# Fitting a minibinder to cellular retinoic acid-binding protein 1

The starting design is a 66-residue minibinder that lays two helices and their connecting loop against cellular retinoic acid-binding protein 1 from Percomorphaceae.

Starting design: PKKPMSDEEKEELREELRRGAREFLRLFNESDEDEQDTEEELKEKLEILEEMVEEIMEQFEEEAQQ

Target: MSKPNYSGTFHMIEQENMDEYLAALDINFALRKIVCLLKPTKEITHDPASGAMRIRTLTTFKNFNMDFTIGKEFTEDLGPVDGRTCQTTVDWAGDKLVCVQRGEKEGRGWTHWLEGDKLHLEMRVQDIVAKQVFKKAD

In silico complex, binder last:
């Protein structure tokens, strides 16, 4: 079976437990509360032939880019997030994309998957699990 | 256990949120040469942050009432 193509523009419609996730990353109180009110847009460019991906996270205040090739380890600069650097891989698990962010914080990673016109994101660190749901734009 | 905040505690929290929000914007503008805000864009973002601070304050008040 072919793998899904994640390309598209997706607007956040739900989030859960983000404050606890950010707290585990040592993000200060004020910033955590502000971030929890943001409703980011994701713009994903996915080339299924090469496995190259760009995930742009667009917010009211600043935009973020994550560029990688599925299956290829890279050094991820999470300085804008929590001041850390990770050795990161993103791999297929069935139709889901599973990210492992190896560094100081244990169990750090995420999983993206598609369901209909929804993009799901699960973020993990230590024993904390946070979730966001995005709806695909037309 | 949740308890109501005094007026003094509310104002301290509001000021803490404002400081955090302004520092957040300042750090992003300083670290991203390709996305520098104009003076008008920065003013607009600060106004949005003030609205967000008040929304956060309302959330704290609602939690205290539960």
């Amino acid at each position: 079976m072919s793998k899904p193509n994640y390309s598209g523009t997706f607007h956040m419609i739900e989030q859960e437990n983000m404050d606890e996730y950010l707290a585990a990353l040592d993000i200060n109180f004020a910033l955590r509360k502000i971030v929890c009110l943001l409703k980011p847009t994701k713009e994903i460019t996915h080339d299924p032939a090469s496995g190259a991906m760009r995930i742009r996270t667009l917010t009211t205040f600043k935009n973020f880019n994550m560029d990688f090739t599925i299956g290829k380890e890279f050094t991820e600069d999470l300085g804008p997030v929590d001041g850390r650097t990770c050795q990161t891989t993103v791999d297929w698990a069935g139709d889901k994309l599973v990210c492992v962010q190896r560094g100081e914080k244990e169990g750090r990673g995420w999983t993206h998957w598609l369901e209909g016109d929804k993009l799901h994101l699960e973020m993990r660190v230590q024993d904390i699990v946070a979730k966001q749901v995005f709806k695909k734009a037309d | 256990p949740k308890k109501p905040m005094s007026d003094e505690e509310k104002e301290e929290l509001r000021e803490e949120l404002r400081r955090g929000a302004r520092e957040f914007l300042r750090l992003f503008n300083e670290s991203d040469e390709d996305e520098q805000d104009t003076e008008e864009e920065l003013k607009e973002k600060l106004e949005i942050l003030e609205e967000m601070v008040e929304e956060i304050m309302e959330q704290f008040e609602e939690e205290a009432q539960q």

The binder's first helix runs from target F29, A30 and L31 toward target F61, K62 and F64. Its second helix covers K33, I34 and L37 on a target helix, along with T60 and F61 in a target loop. All structures and binding effects described here are computed predictions, and none has been measured.

Each candidate mutates the working design, meaning the best one so far. Residues belong to the binder unless identified as the target's.

## Candidate 1

What does K45→L do in the second helix, where the lysine lies against target F61 and hydrogen-bonds to its backbone?

Predicted affinity falls, and K45 stays. Leucine still touches target F61, but its side chain cannot hydrogen-bond. A purely nonpolar residue may be a poor neighbor for this stretch of polar backbone.

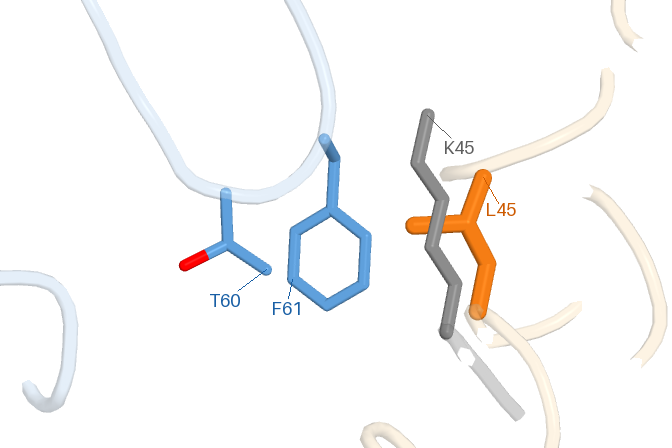
K45→L beside target T60 and F61, with the old side chain gray, the new one orange and target residues blue. Throughout, dashed lines are the polar contacts of just the one model drawn; some don't hold up in repeat predictions, and the text doesn't count them.

## Candidate 2

How does F24→T fare, replacing a first-helix ring that touches target L31 and F61?

It is predicted to be neutral and is not adopted. Threonine keeps target L31 and loses target F61, suggesting that this aromatic contact is dispensable here.

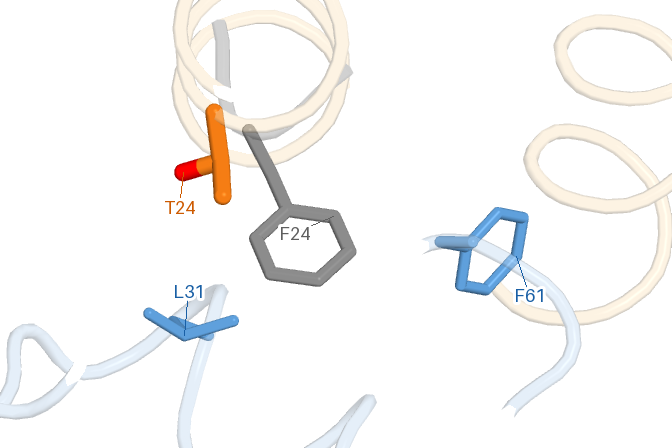
F24→T with target L31 and F61.

## Candidate 3

What if F24→L replaces the same ring between target L31 and F61?

The candidate ranks about the same, so F24 remains. Leucine also reaches only target L31, and its greater hydrophobic bulk seems to offer no advantage over threonine.

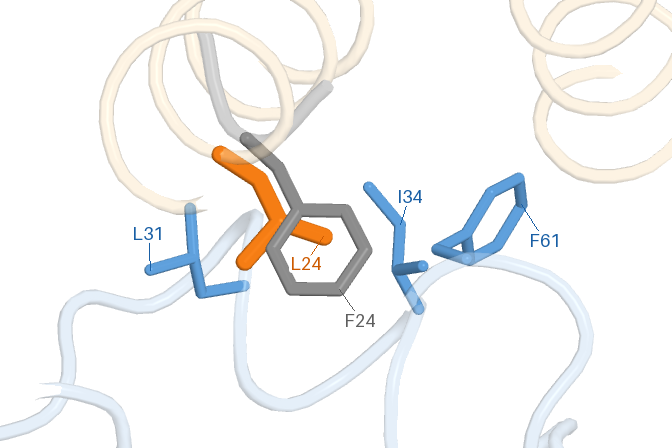
F24→L with target L31, I34 and F61.

## Candidate 4

What follows from E16→I and F28→L in the first helix, where E16 rests on target F29 and F28 meets target K62 and F64?

The pair is predicted to be beneficial and enters the working design. I16 only grazes target F29 and A30, L28 keeps both of the ring's partners, and F24 gains target I34. Removing a charge beside nonpolar residues or letting the helix settle differently could help, but neither mutation is tested alone.

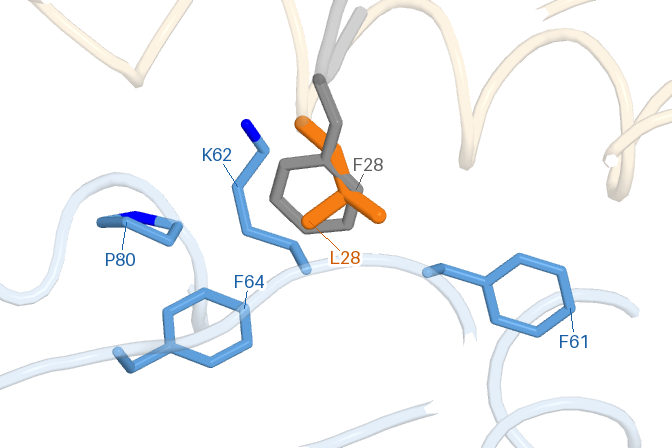
F28→L among target F61, K62, F64 and P80.

## Candidate 5

In the first helix, A21 grazes target I34 and S31 touches target P80, while loop residue E35 brushes target K62. What do A21→L, S31→F and E35→Q do together?

Predicted affinity falls sharply, and all are discarded. L21 meets target A30 and I34, F31 covers target G79 and P80, and Q35 hydrogen-bonds to the backbone of target F61. M52 gains target L38, but F24 loses target I34 and L28 loses target F64. The added bulk may displace packing that matters more.

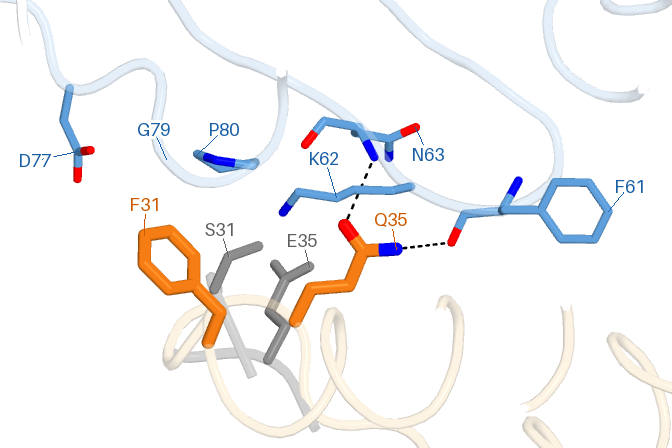
S31→F and E35→Q near target F61, K62, G79 and P80.

## Candidate 6

Loop residue D32 forms a salt bridge with target K62, and second-helix M52 touches target I34, L37 and F61. How do D32→W and M52→I fare?

They rank lower and are dropped. W32 finds no stable partner, and I52 misses target L37. Losing either the charge pair or methionine's long reach could be responsible.

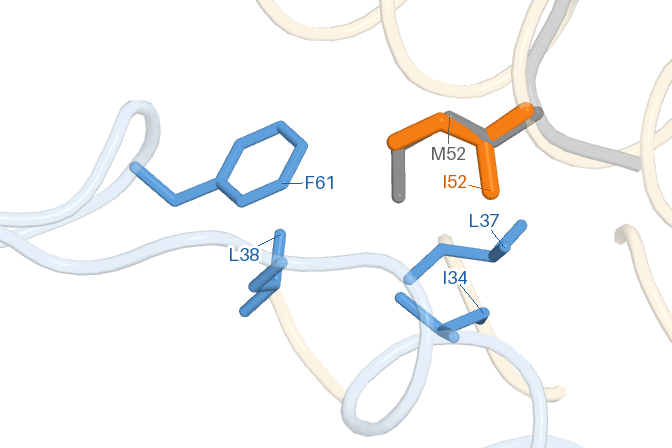
M52→I with target I34, L37, L38 and F61.

## Candidate 7

What does L17→D do where the first helix rests on target A30?

It is predicted to be strongly deleterious, so L17 stays. The binder can no longer be placed reliably. A likely reason is that aspartate gives up hydrophobic packing and brings a charge that is costly to shield from water.

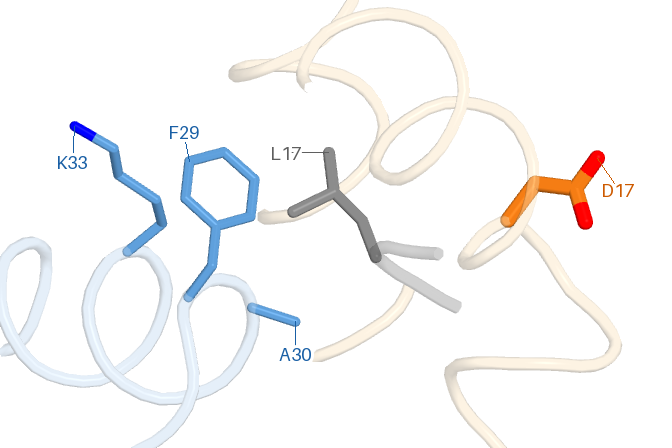
L17→D, overlaid on the earlier design's pose, near target F29, A30 and K33.

## Candidate 8

What happens with A21→L and K45→Q, given alanine's light touch on target I34 and lysine's packing and backbone hydrogen bond at target F61?

The candidate ranks far lower and is set aside. Its binding position is too uncertain to assign contacts. It shares A21→L with candidate 5, which hints at crowding, though K45→Q may contribute.

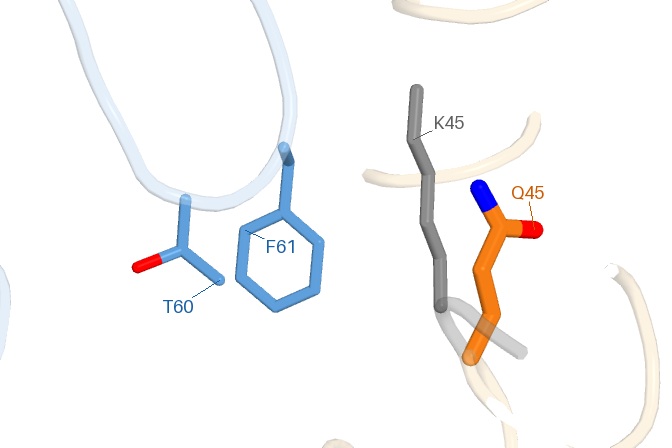
K45→Q beside target T60 and F61.

## Candidate 9

How do L13→F and L17→N fare, replacing first-helix leucines that touch target F29 and A30, respectively?

They are predicted to be very harmful, and both leucines stay. No dependable bound arrangement emerges. A polar residue at position 17 is a plausible cause, as in candidate 7, but the effect of F13 cannot be separated.

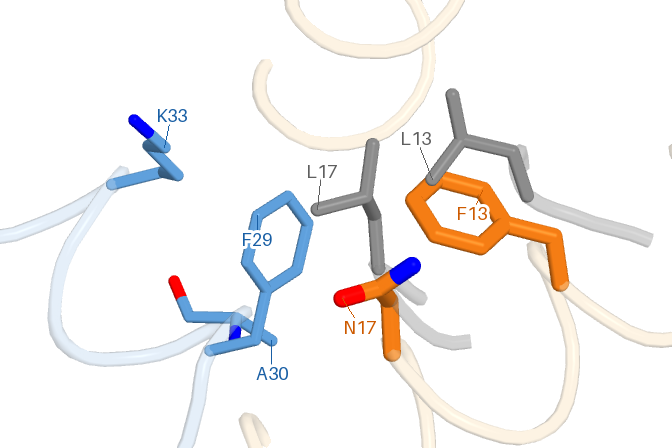
L13→F and L17→N near target F29, A30 and K33.

## Candidate 10

What comes of L27→I, at a first-helix position that only brushes target L31?

Predicted affinity rises, and I27 joins the working design. It rests against target P80, while E23 gains a hydrogen bond to target N28. Isoleucine is the same size as leucine but branches closer to the backbone, so the gain probably comes from shape.

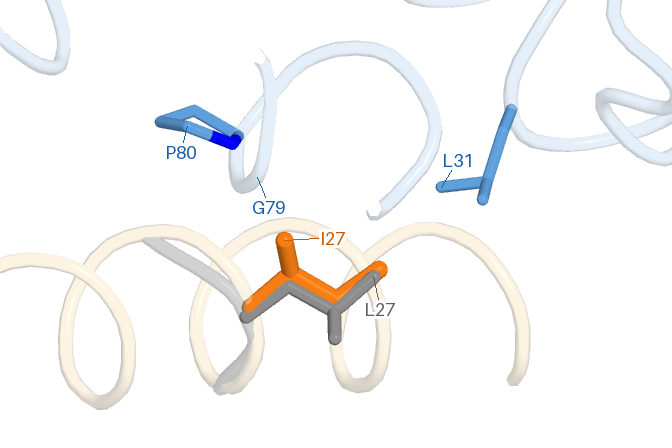
L27→I with target L31, G79 and P80.

## Candidate 11

I16 grazes target F29 and A30, F24 touches target L31, I34 and F61, and second-helix L49 meets target F61. What do I16→V, F24→D and L49→F do?

The set is predicted to be highly deleterious and is not kept. The binder has no reliable placement. Since position 24 earlier tolerates smaller uncharged residues, a charge in this hydrophobic patch is one suspect, and crowding by F49 is another.

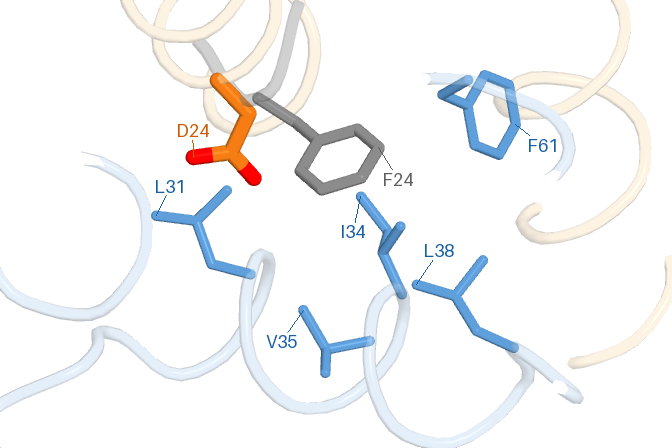
F24→D, overlaid on the earlier design's pose, among target L31, I34, V35, L38 and F61.

## Candidate 12

What about A21→E and E23→K in the first helix, where A21 skims target I34, and E23 touches target L31 and hydrogen-bonds to target N28?

Predicted affinity falls steeply, leaving the working design unchanged. How this candidate would sit is unclear. Glutamate may be too large and polar beside target I34, although the charge reversal at position 23 could also matter.

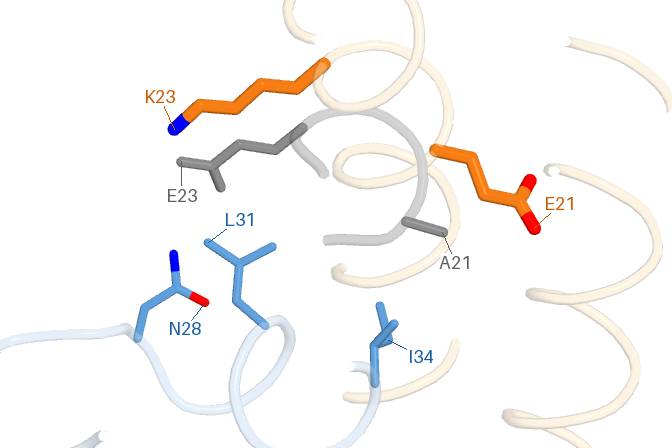
A21→E and E23→K, overlaid on the earlier design's pose, near target N28, L31 and I34.

## Candidate 13

K45 packs against target F61 and bonds to its backbone, while Q65, at the end of the second helix, has no lasting target contact. How do K45→H and Q65→A fare?

They are predicted to be harmless but bring no gain, so neither is kept. H45 touches target F61 without the hydrogen bond, L28 loses a contact with target F61, and M52 loses target I34. The bond appears dispensable, perhaps because histidine can pack while remaining polar.

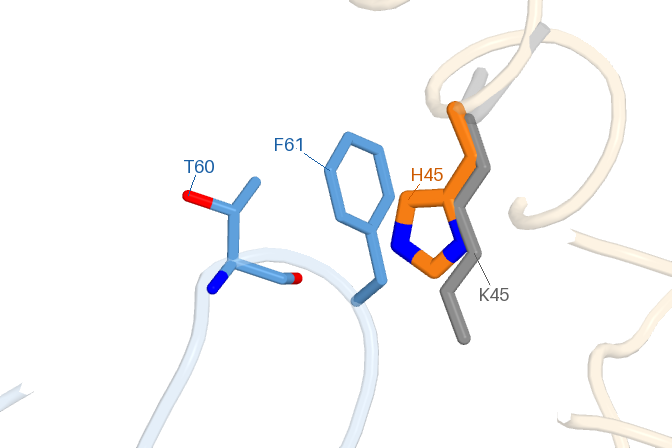
K45→H beside target T60 and F61.

## Candidate 14

Along the second helix, K45 engages target F61, I48 touches target T60 and F61, and I56 spans target K33, I34 and L37. What if K45→H comes with I48→T and I56→V?

This combination ranks far lower and is discarded. H45 touches target F61 and hydrogen-bonds to the backbone of target T60, but T48 loses target T60 and V56 loses target I34. F24 gains target V35 and M52 gains target L38, while E23 and I27 lose target N28 and P80, respectively. Given candidate 13, shortening one or both isoleucines is the likelier cause.

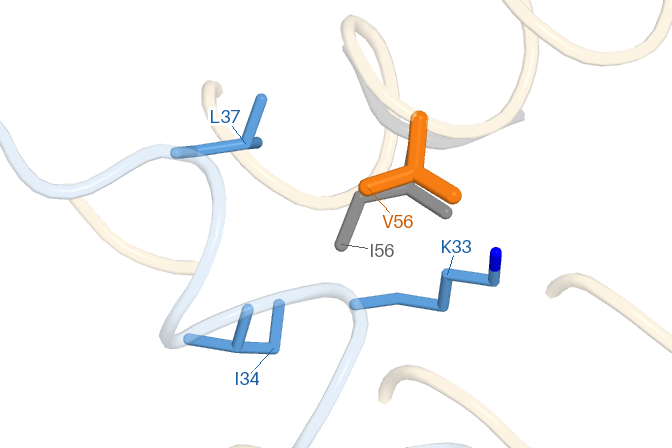
I56→V with target K33, I34 and L37.

## Candidate 15

Loop residue D37 has no stable target partner, K45 packs and bonds at target F61, and second-helix Q59 grazes target L37. What follows from D37→Y, K45→H and Q59→K?

Together they are predicted to be helpful, and all enter the working design. Y37 hydrogen-bonds to the backbone of target F61, H45 lies against that residue, and K59 only skims target L37. F24 gains target V35, while M52 loses target I34. Tyrosine may take over lysine's hydrogen-bonding role, but its contribution is not isolated.

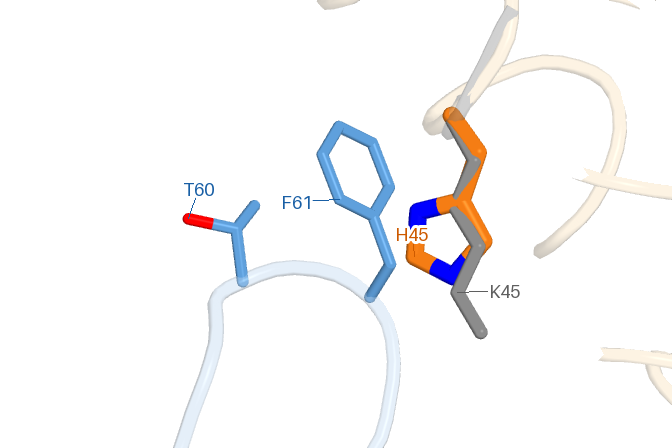
K45→H with target T60 and F61.

## Candidate 16

E23 bonds to target N28 and touches target L31, and L28 meets target K62 and F64. What do E23→F and L28→V do?

Predicted affinity falls a long way, so neither is retained. F23 keeps only target L31, and V28 trades target F64 for target F61. M52 regains target I34, but F24 loses target V35, and both I27 and S31 leave target P80. These scattered losses suggest that the first helix shifts.

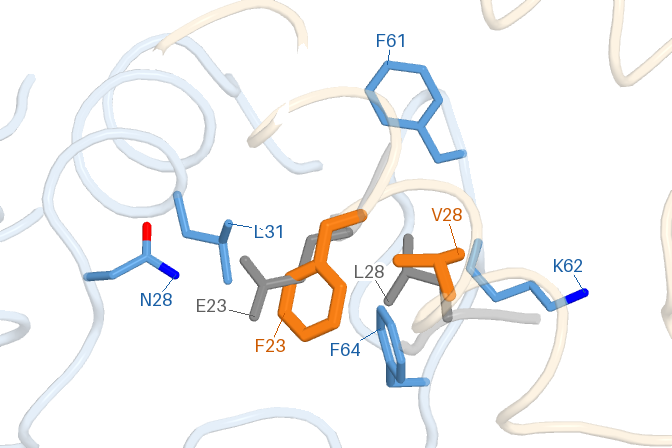
E23→F and L28→V with target N28, L31, F61, K62 and F64.

## Candidate 17

I16 brushes target F29 and A30, A21 skims target I34, and I48 rests on target T60 and F61. How do I16→L, A21→E and I48→R fare?

They are predicted to be severely harmful and are dropped. The modelled complex is too uncertain to interpret. Either new charge could disrupt a largely nonpolar contact, and A21→E also appears in candidate 12.

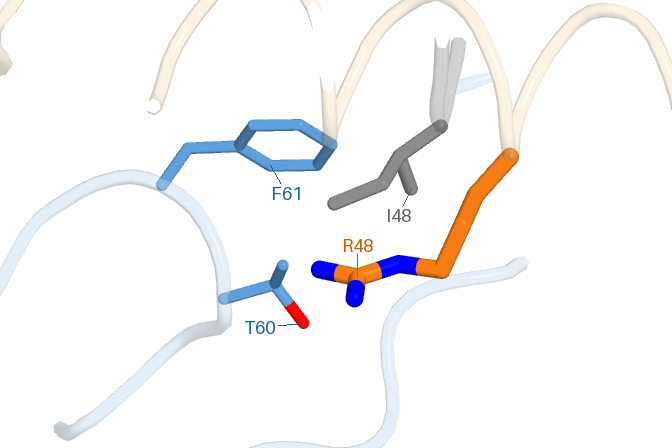
I48→R, overlaid on the earlier design's pose, beside target T60 and F61.

## Candidate 18

What does E23→T do alone, replacing the glutamate that bonds to target N28 and touches target L31?

Predicted affinity is about unchanged, and E23 stays. Threonine keeps target L31 without the hydrogen bond, and F24 loses target L31. Losing that bond is therefore unlikely to explain candidate 16 by itself.

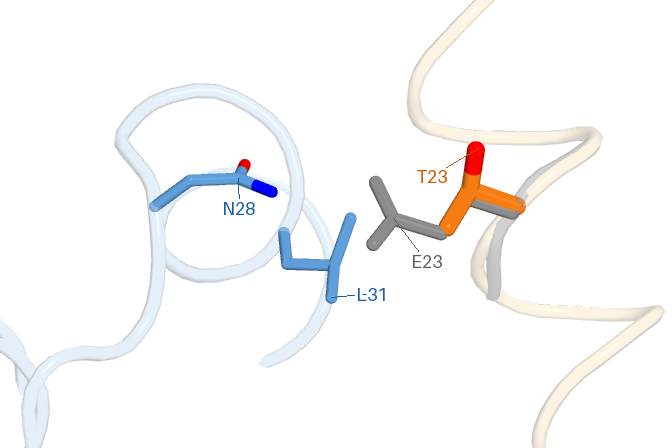
E23→T with target N28 and L31.

## Candidate 19

What happens with L25→Y and I48→V, where first-helix L25 grazes target F61 and I48 touches target T60 and F61?

The pair ranks far lower and is not adopted. Y25 and V48 both meet target F61, but V48 misses target T60. Target K62 gains a backbone hydrogen bond with L28 and a hydrogen bond with S31, while losing its backbone bond with E35. M52 regains target I34. These mixed changes do not clearly explain the fall, though shortening I48 echoes candidate 14.

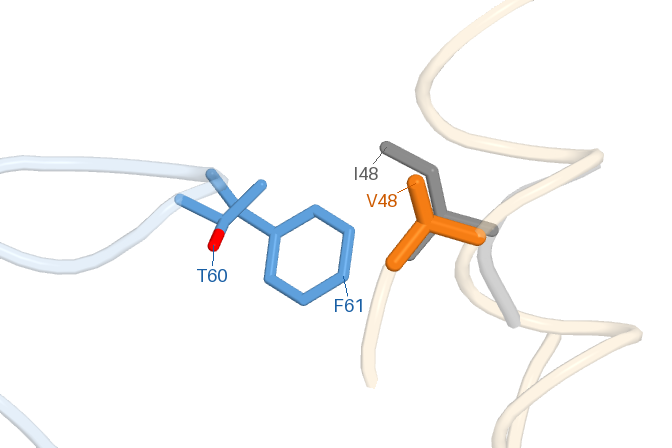
I48→V beside target T60 and F61.

## The final design

Candidate 15 is the best overall and ranks far higher than the start, with a confidently predicted interface. It carries E16→I, L27→I, F28→L, D37→Y, K45→H and Q59→K.

Final design: PKKPMSDEEKEELREILRRGAREFLRILNESDEDEQYTEEELKEHLEILEEMVEEIMEKFEEEAQQ

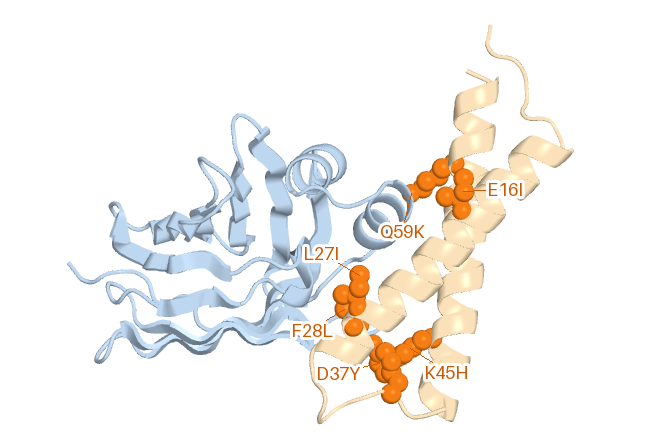
The final complex, with the target pale blue, the binder pale orange and side chains that differ from the start as orange spheres.

## What this target wants from a binder

The predictions favor hydrophobic coverage of two neighboring patches. On the target helix, L13, L17, I56 and F60 cover target F29, A30, K33, I34 and L37. At the target loop, F24, H45, I48, L49 and M52 surround target F61, with L28 against target K62 and F64.

The clearest single-mutation evidence favors leucine over aspartate at position 17 and isoleucine at position 27, beside target P80. Combined mutations suggest keeping position 21 small, retaining isoleucine at 48, and offering the backbone of target F61 a hydrogen bond, as Y37 does. Position 45 accepts lysine or histidine more readily than leucine. Threonine is tolerated at 23 and, in the starting design, threonine or leucine at 24.

The predictions disfavor candidates that put charges into the hydrophobic face, enlarge A21 or shorten I48, although most of that evidence comes from grouped mutations. A new contact is not enough by itself, since several candidates gain contacts and still rank far lower.